Researcher: The target is acyl carrier protein: MPETIEERVLKVIAKTQRIPVETVTPQSSFEELGIDSMDSINILFDLESEFEVEIDDEQARHIRYVHEMIAGVTKLLEAKEKASQES

The starting minibinder is: MESEEEREEREKRRLANEFIDDFMAVYYEIMRILKDRGGEEARERAKKFLRGILRDLVRRLNRDLSDVEVVLKLFQ

Predicted complex (target, then binder):
């Protein structure tokens, strides 16, 4: 069974932070996970690599919760898929 | 209970994050200026260039915190 976008995002965060994946939930905040500025940038780039998308730094600037990151990645993938079908 | 070495490593990481925060503040201001001045191609080229610098900077700082002092010298 293919992993969901959520599952993949949680795994990337857990890998980057070197913590067990089960401690990362959509309701987790970056603050409670100990994600500092360097960590958040690394996570951003790792997500871009994982999903082969470009994440807008200005939009990502305001993300504080894991679920916001999941929603952003989901929206980007939906837009990418729609664009490929229309051309 | 924290050793001197652990304290120094925590301080180096704090300084690196402070530096990254300052870089991001400058980055966002540049993006805002270019957006207001109507240079979309210039904005995209600046974005790609600055993101490249940021990626290299964060990767080096995260891999080897002992290099924090070297990075700070580059921006003096």
């Amino acid at each position: 069974m293919p992993e969901t976008i959520e599952e993949r995002v949680l795994k990337v965060i857990a890998k980057t932070q070197r913590i067990p994946v089960e401690t990362v939930t959509p309701q987790s905040s970056f603050e409670e996970l100990g994600i500092d500025s360097m960590d958040s940038i690394n996570i951003l780039f790792d997500l871009e690599s994982e999903f082969e998308v470009e994440i807008d730094d200005e939009q990502a600037r305001h993300i504080r919760y894991v679920h916001e990151m999941i929603a952003g990645v989901t929206k980007l993938l939906e837009a990418k898929e729609k664009a490929s079908q229309e051309s | 209970m924290e050793s001197e070495e652990e304290r120094e490593e925590r301080e180096k990481r704090r300084l690196a994050n402070e530096f990254i925060d300052d870089f991001m503040a400058v980055y966002y201001e540049i993006m805002r200026i270019l957006k207001d001045r109507g240079g979309e191609e210039a904005r995209e080229r600046a974005k790609k260039f600055l993101r490249g610098i940021l990626r290299d900077l964060v990767r080096r700082l995260n891999r080897d915190l002992s290099d924090v002092e070297v990075v700070l010298k580059l921006f003096q």

Modeller: All structures and binding effects here, however plausible, are computed rather than measured.

Researcher: Val58, on the binder's second helix, rests against target Met38 and Ile41. Isoleucine in its place: keep or toss, binding-wise?

Modeller: Keep; predicted binding improves, making this the working design. Ile58 holds on to Ile41, while binder Ile20 now meets target Met38 and binder Asn62 hydrogen-bonds to target Asn42. The extra carbon may subtly reseat the helices.

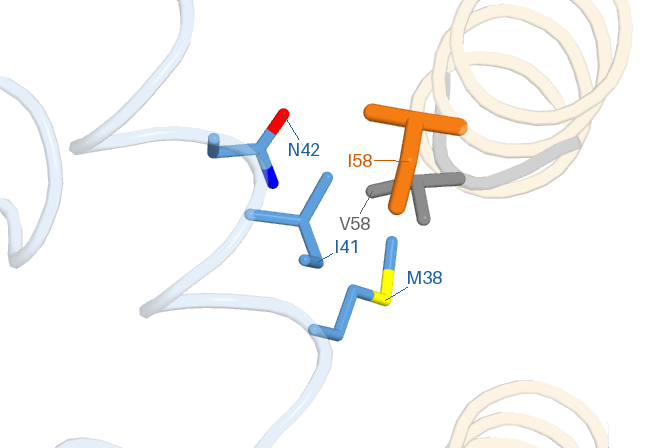
Isoleucine (orange) in place of binder Val58 (gray), with target Met38, Ile41 and Asn42 (blue). These views use one predicted model apiece and draw its polar contacts as dashes; the description keeps to bonds found in a majority of the models.

Researcher: Binder Leu54, a helical turn away, lies against target Ile41 and Phe45. How does tryptophan there affect recognition?

Modeller: Predicted recognition suffers badly, and no reliable bound arrangement emerges. The large ring probably cannot fit where leucine does.

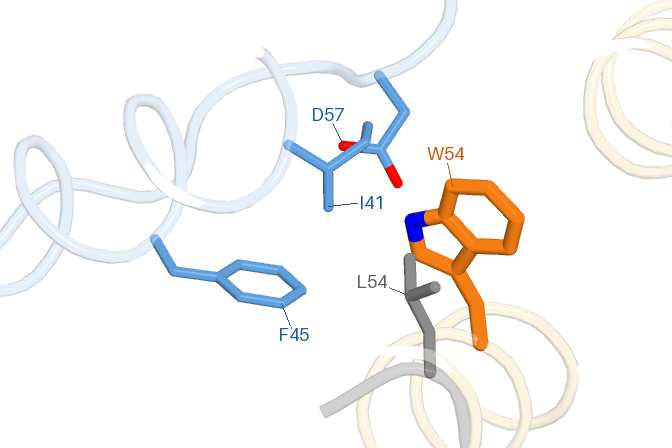
Tryptophan in place of binder Leu54, with target Ile41, Phe45 and Asp57.

Researcher: Tyr28, on the binder's first helix, leans on target Asp57 and Arg61. Give me a call on alanine: keep, cut, or indifferent?

Modeller: Cut; modelled binding worsens. Alanine only grazes target Glu58 and Arg61, suggesting that the ring supplies useful reach and surface.

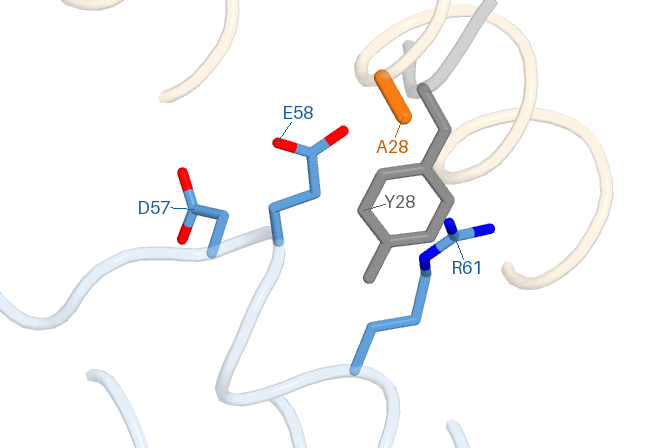
Alanine in place of binder Tyr28, with target Asp57, Glu58 and Arg61.

Researcher: Binder Asp21 hydrogen-bonds to target Ser37. Label the threonine variant as gain, loss, or neutral.

Modeller: A large predicted loss, leaving the binder's placement uncertain. Threonine can hydrogen-bond too, but its neutral hydroxyl and branched shape are probably poor substitutes for a carboxylate.

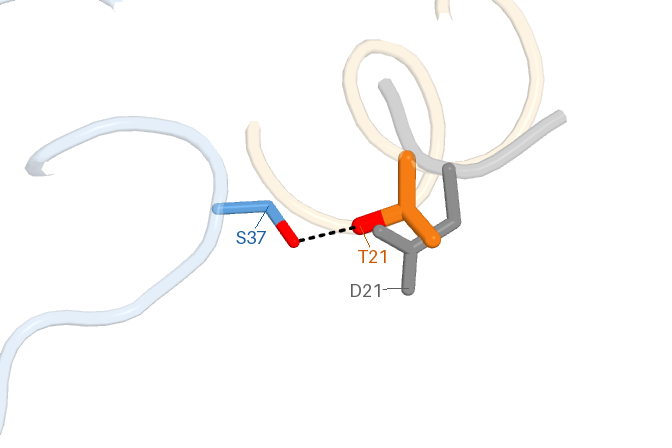
Threonine in place of binder Asp21, with target Ser37.

Researcher: Back to binder Leu54, against target Ile41 and Phe45. Serine: keep or toss?

Modeller: Toss; computed binding is far worse, with no dependable complex. A small polar residue likely leaves those hydrophobic side chains uncovered.

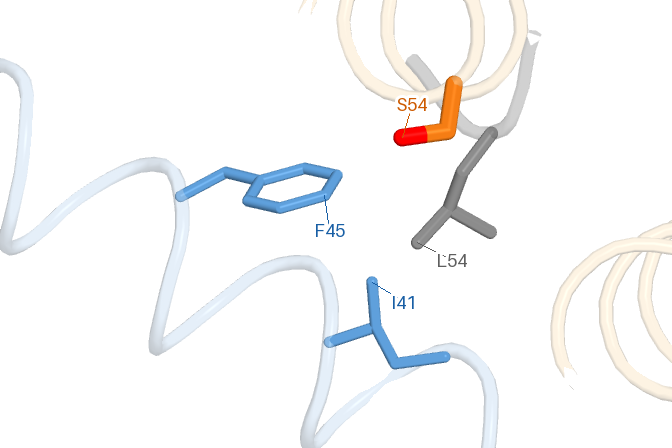
Serine in place of binder Leu54, with target Ile41 and Phe45.

Researcher: Binder Arg51 forms salt bridges with target Glu48 and Asp57. Help me understand the effect of lysine on recognition.

Modeller: Predicted recognition improves, and Lys51 joins the working design. It retains the salt bridges, lies along target Phe45 and hydrogen-bonds to the backbone of target Ile55. Binder Tyr28 and Met31 also settle against target Glu58. The slimmer side chain seems to fit better while supplying the same charge.

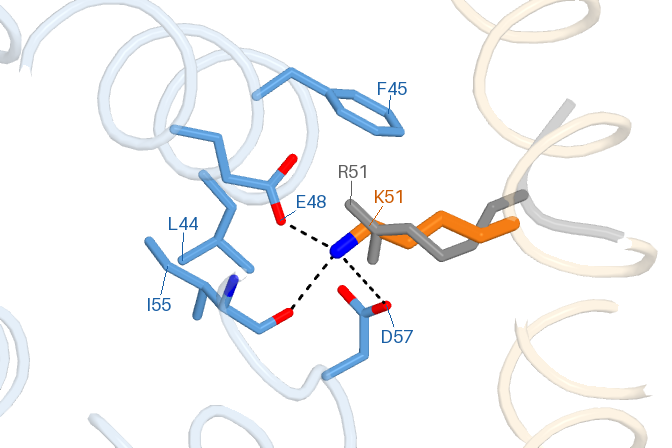
Lysine in place of binder Arg51, with target Phe45, Glu48, Ile55 and Asp57.

Researcher: Leu57, on the binder's second helix, has no consistent contact with the target. What is your call on valine?

Modeller: Keep; predicted binding improves, so Val57 enters the working design. It makes no lasting contact either. Binder Tyr27 loses its hydrogen bond to target Asp57, and binder Ile58 and Leu61 lose touch with target Met38, so the contacts do not explain the gain.

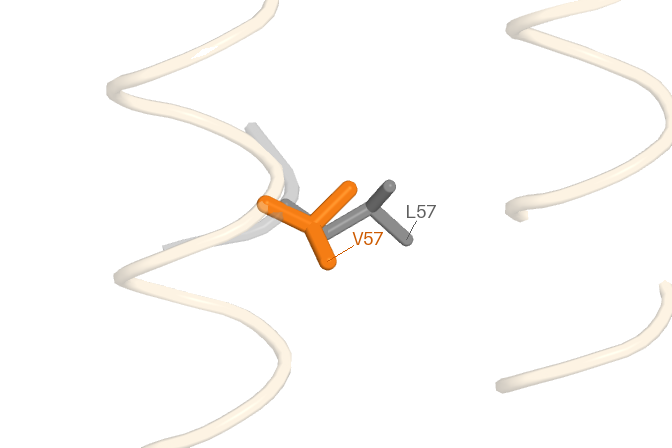
Valine in place of binder Leu57, with no target residue near enough to show.

Researcher: Binder Ile58 now sits against target Ile41 and Phe45. Is arginine there a gain, a loss, or neutral?

Modeller: A large modelled loss. Arginine keeps those contacts and adds a hydrogen bond to target Asn42 and a salt bridge to target Asp46, but binder Arg55 loses its bridge to target Glu48. A bulky charge beside this hydrophobic patch may cost more than its new bonds repay.

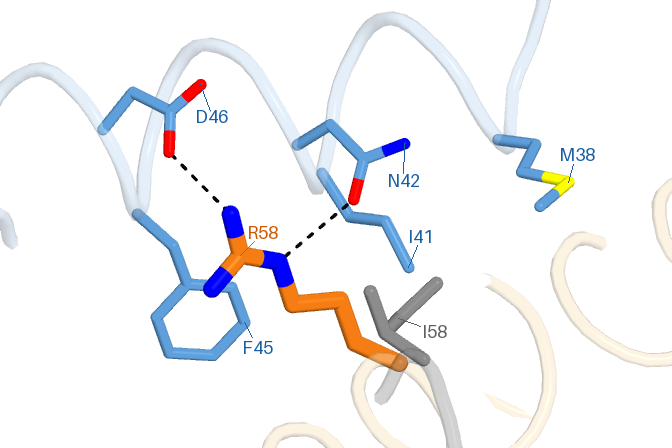
Arginine in place of binder Ile58, with target Ile41, Asn42, Phe45 and Asp46.

Researcher: Binder Arg32 just brushes target Glu58. Leucine in its place: keep or toss?

Modeller: Either; predicted binding is essentially unaffected, and Arg32 stays. Leucine finds no regular partner, and the arginine's marginal contact apparently contributes little.

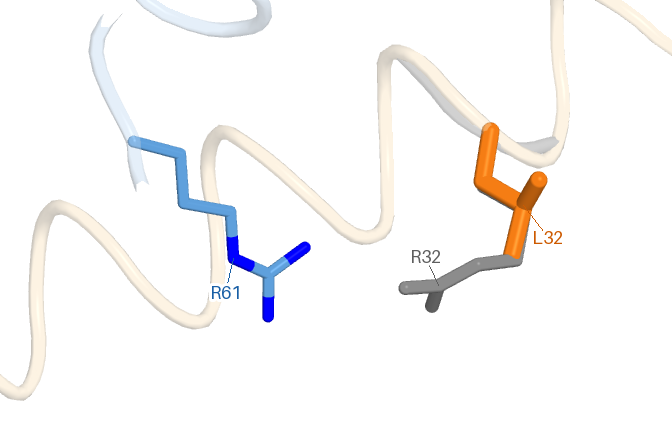
Leucine in place of binder Arg32, with target Arg61.

Researcher: What happens to recognition if binder Ile58, against target Ile41 and Phe45, returns to valine?

Modeller: Predicted recognition looks essentially the same, and Ile58 stays. Valine touches Ile41 but not Phe45, while binder Leu61 replaces Leu65 against target Met38. Isoleucine's earlier advantage may depend on its surroundings, which now include Lys51 and Val57.

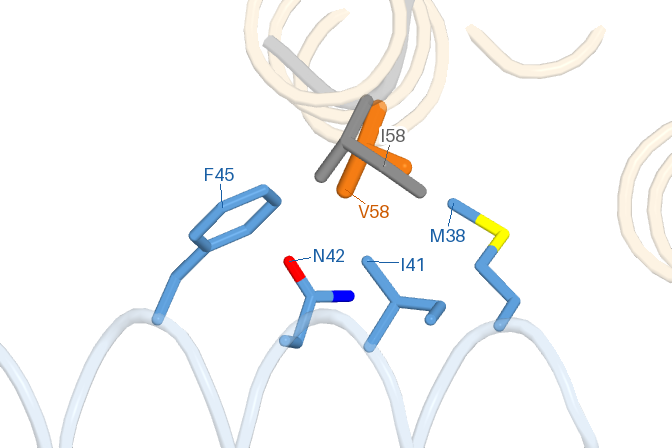
Valine in place of binder Ile58, with target Met38, Ile41, Asn42 and Phe45.

Researcher: Binder Arg55 lies on target Phe45 and pairs with target Glu48. Aspartate: keep, cut, or indifferent?

Modeller: Cut; computed binding worsens. Aspartate still touches Phe45, but the salt bridge disappears and binder Lys51 slips off that ring. A negative charge probably suits the neighbourhood of Glu48 poorly.

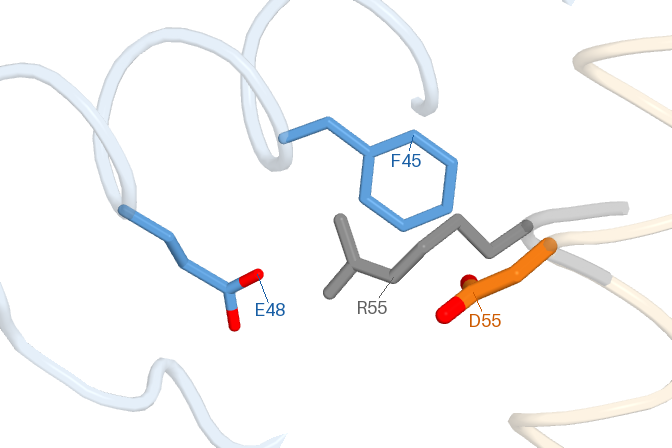
Aspartate in place of binder Arg55, with target Phe45 and Glu48.

Researcher: How would you label proline in place of binder Leu54, the partner of target Ile41 and Phe45?

Modeller: A large predicted loss, without a trustworthy binding mode. Proline lacks leucine's reach and the backbone hydrogen a helix needs, so it may disturb both contact and fold.

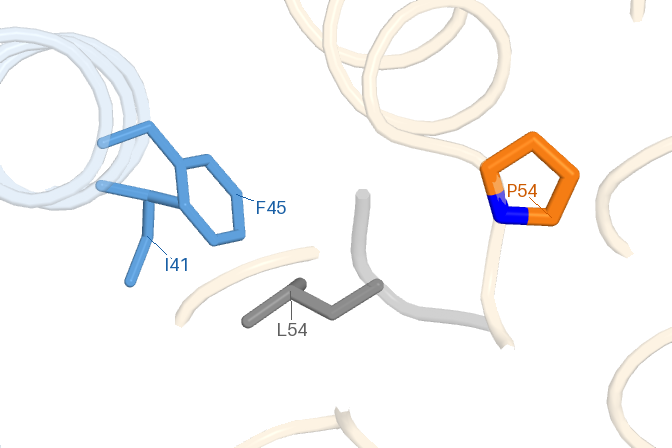
Proline in place of binder Leu54, laid onto the earlier design's pose, with target Ile41 and Phe45.

Researcher: And valine in place of binder Leu54, facing the same target residues: keep or toss?

Modeller: Toss; predicted binding falls sharply, and the binder's position is again unresolved. Valine is hydrophobic but shorter, and branches next to the backbone. Together, the mutations here suggest that leucine's length and shape matter alongside its hydrophobicity.

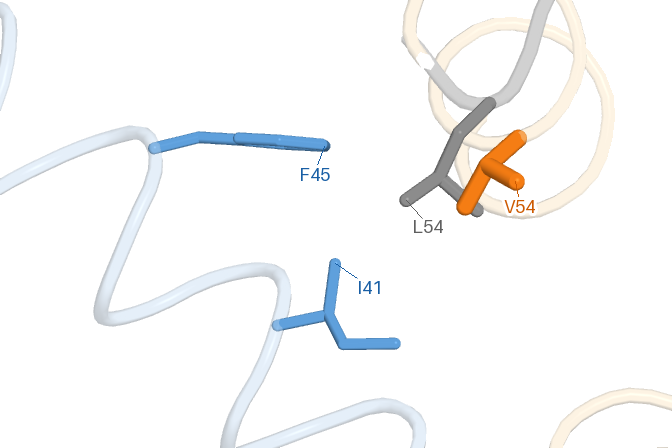
Valine in place of binder Leu54, with target Ile41 and Phe45.

Researcher: Arg43, early in the binder's second helix, forms a salt bridge with target Glu58. How does valine affect recognition?

Modeller: Modelled recognition is about the same, and Arg43 remains. Valine has no stable target contact, but binder Lys35 takes over the pairing with Glu58, which may compensate.

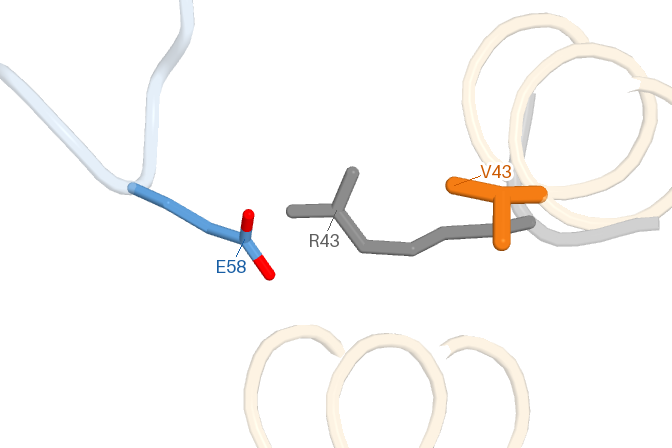
Valine in place of binder Arg43, with target Glu58.

Researcher: Arg13, on the binder's first helix, pairs with target Asp36 and Asp39 and rests on target Met38. Your call on histidine?

Modeller: Cut; predicted binding worsens. Histidine offers only a hydrogen bond to Asp36, and binder Ile20 also loses Met38. Shorter and mostly uncharged, histidine likely cannot satisfy these acids as arginine does.

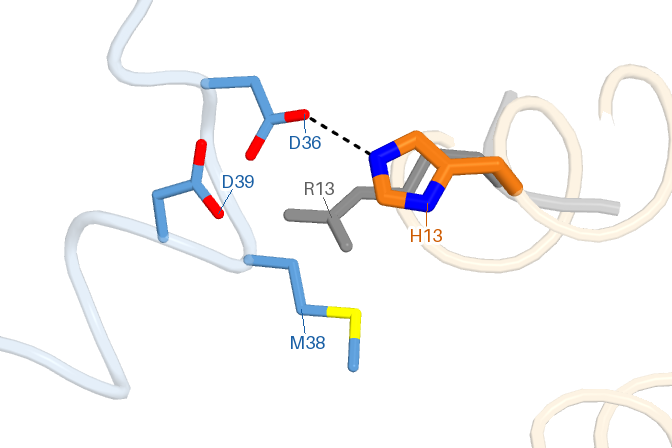
Histidine in place of binder Arg13, with target Asp36, Met38 and Asp39.

Researcher: Binder Met24 only skims target Ile41 and Asp57. Label the histidine variant: gain, loss, or neutral?

Modeller: Neutral in the predictions, so Met24 stays. Histidine sits against both and hydrogen-bonds to Asp57, and binder Lys47 meets target Asp56. However, binder Leu54 loses target Phase-mate Phe45, which may offset those additions.

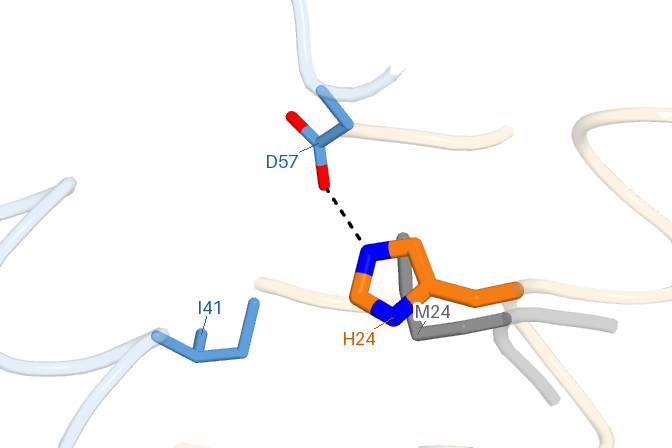
Histidine in place of binder Met24, with target Ile41 and Asp57.

Researcher: Tryptophan in place of binder Arg13, which engages target Asp36, Met38 and Asp39: keep or toss?

Modeller: Toss; computed binding worsens. Tryptophan hydrogen-bonds to Asp36 and covers Met38, which binder Ile58 and Leu61 now touch instead of Leu65. As with histidine, though, the salt bridges vanish, pointing to positive charge as the missing ingredient.

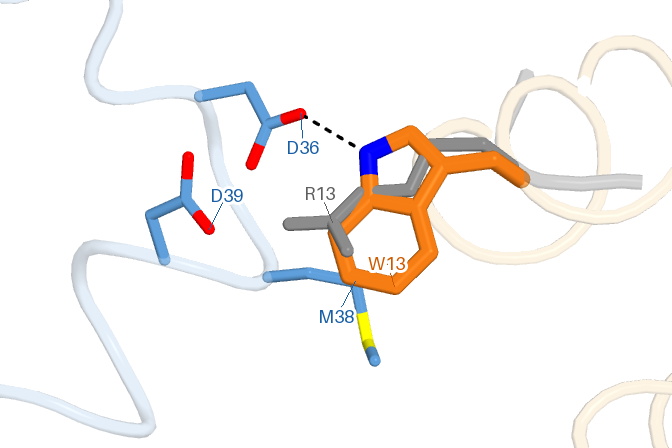
Tryptophan in place of binder Arg13, with target Asp36, Met38 and Asp39.

Researcher: Binder Asn17 hydrogen-bonds to target Asp36 and to the backbone of target Ser37 and Met38. What does lysine do to recognition?

Modeller: Predicted recognition suffers severely, and no convincing complex forms. Lysine's charge might seem to suit Asp36, but asparagine's compact amide both donates and accepts hydrogen bonds, a network that a long amine probably cannot reproduce.

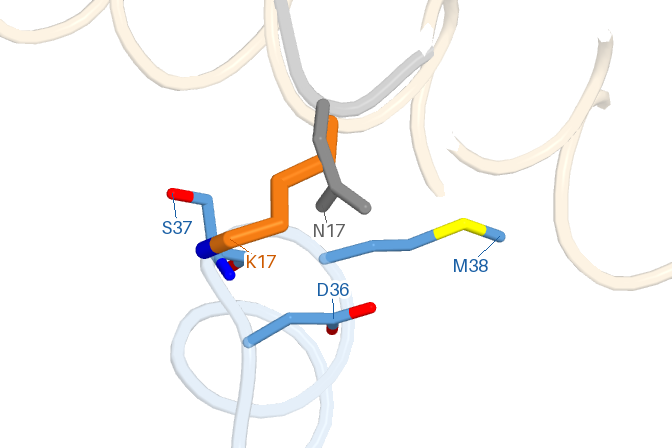
Lysine in place of binder Asn17, laid onto the earlier design's pose, with target Asp36, Ser37 and Met38.

Researcher: Which design comes out best overall?

Modeller: The one with isoleucine in place of Val58, lysine in place of Arg51 and valine in place of Leu57. It is predicted to bind far better than the start, with a confidently modelled interface. Its sequence is: MESEEEREEREKRRLANEFIDDFMAVYYEIMRILKDRGGEEARERAKKFLKGILRDVIRRLNRDLSDVEVVLKLFQ

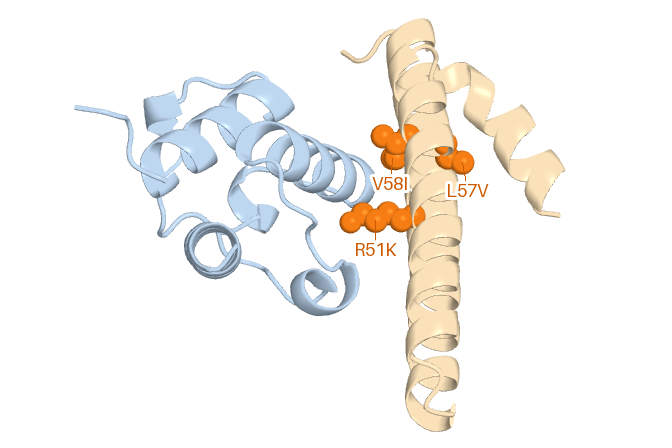
The final complex, with the target pale blue, the binder pale orange and the mutated side chains as orange spheres.

Researcher: What does this target want from a binder?

Modeller: The predictions favor a closely fitted hydrophobic centre flanked by polar partners. Target Ile41 and Phe45 call for leucine at binder position 54, with isoleucine or valine at 58. Around target Asp36, Ser37 and Asp39, the preferred binder residues are positively charged Arg13 and the short hydrogen-bonding Asn17 and Asp21. Target Glu48 and Asp57 suit positive charges, supplied by binder Lys51 and Arg55, while binder Tyr28 provides a broad ring against target Glu58 and Arg61. Binder Val57 is favored for reasons the contacts leave unclear, and binder positions 24, 32 and 43 tolerate the mutations tried.

On the binder, the predictions argue against resizing Leu54, replacing Asn17 or Asp21, shrinking Tyr28, putting arginine at 58, removing the charge at 13 or reversing it at 55. Extra contacts alone do not ensure better predicted binding.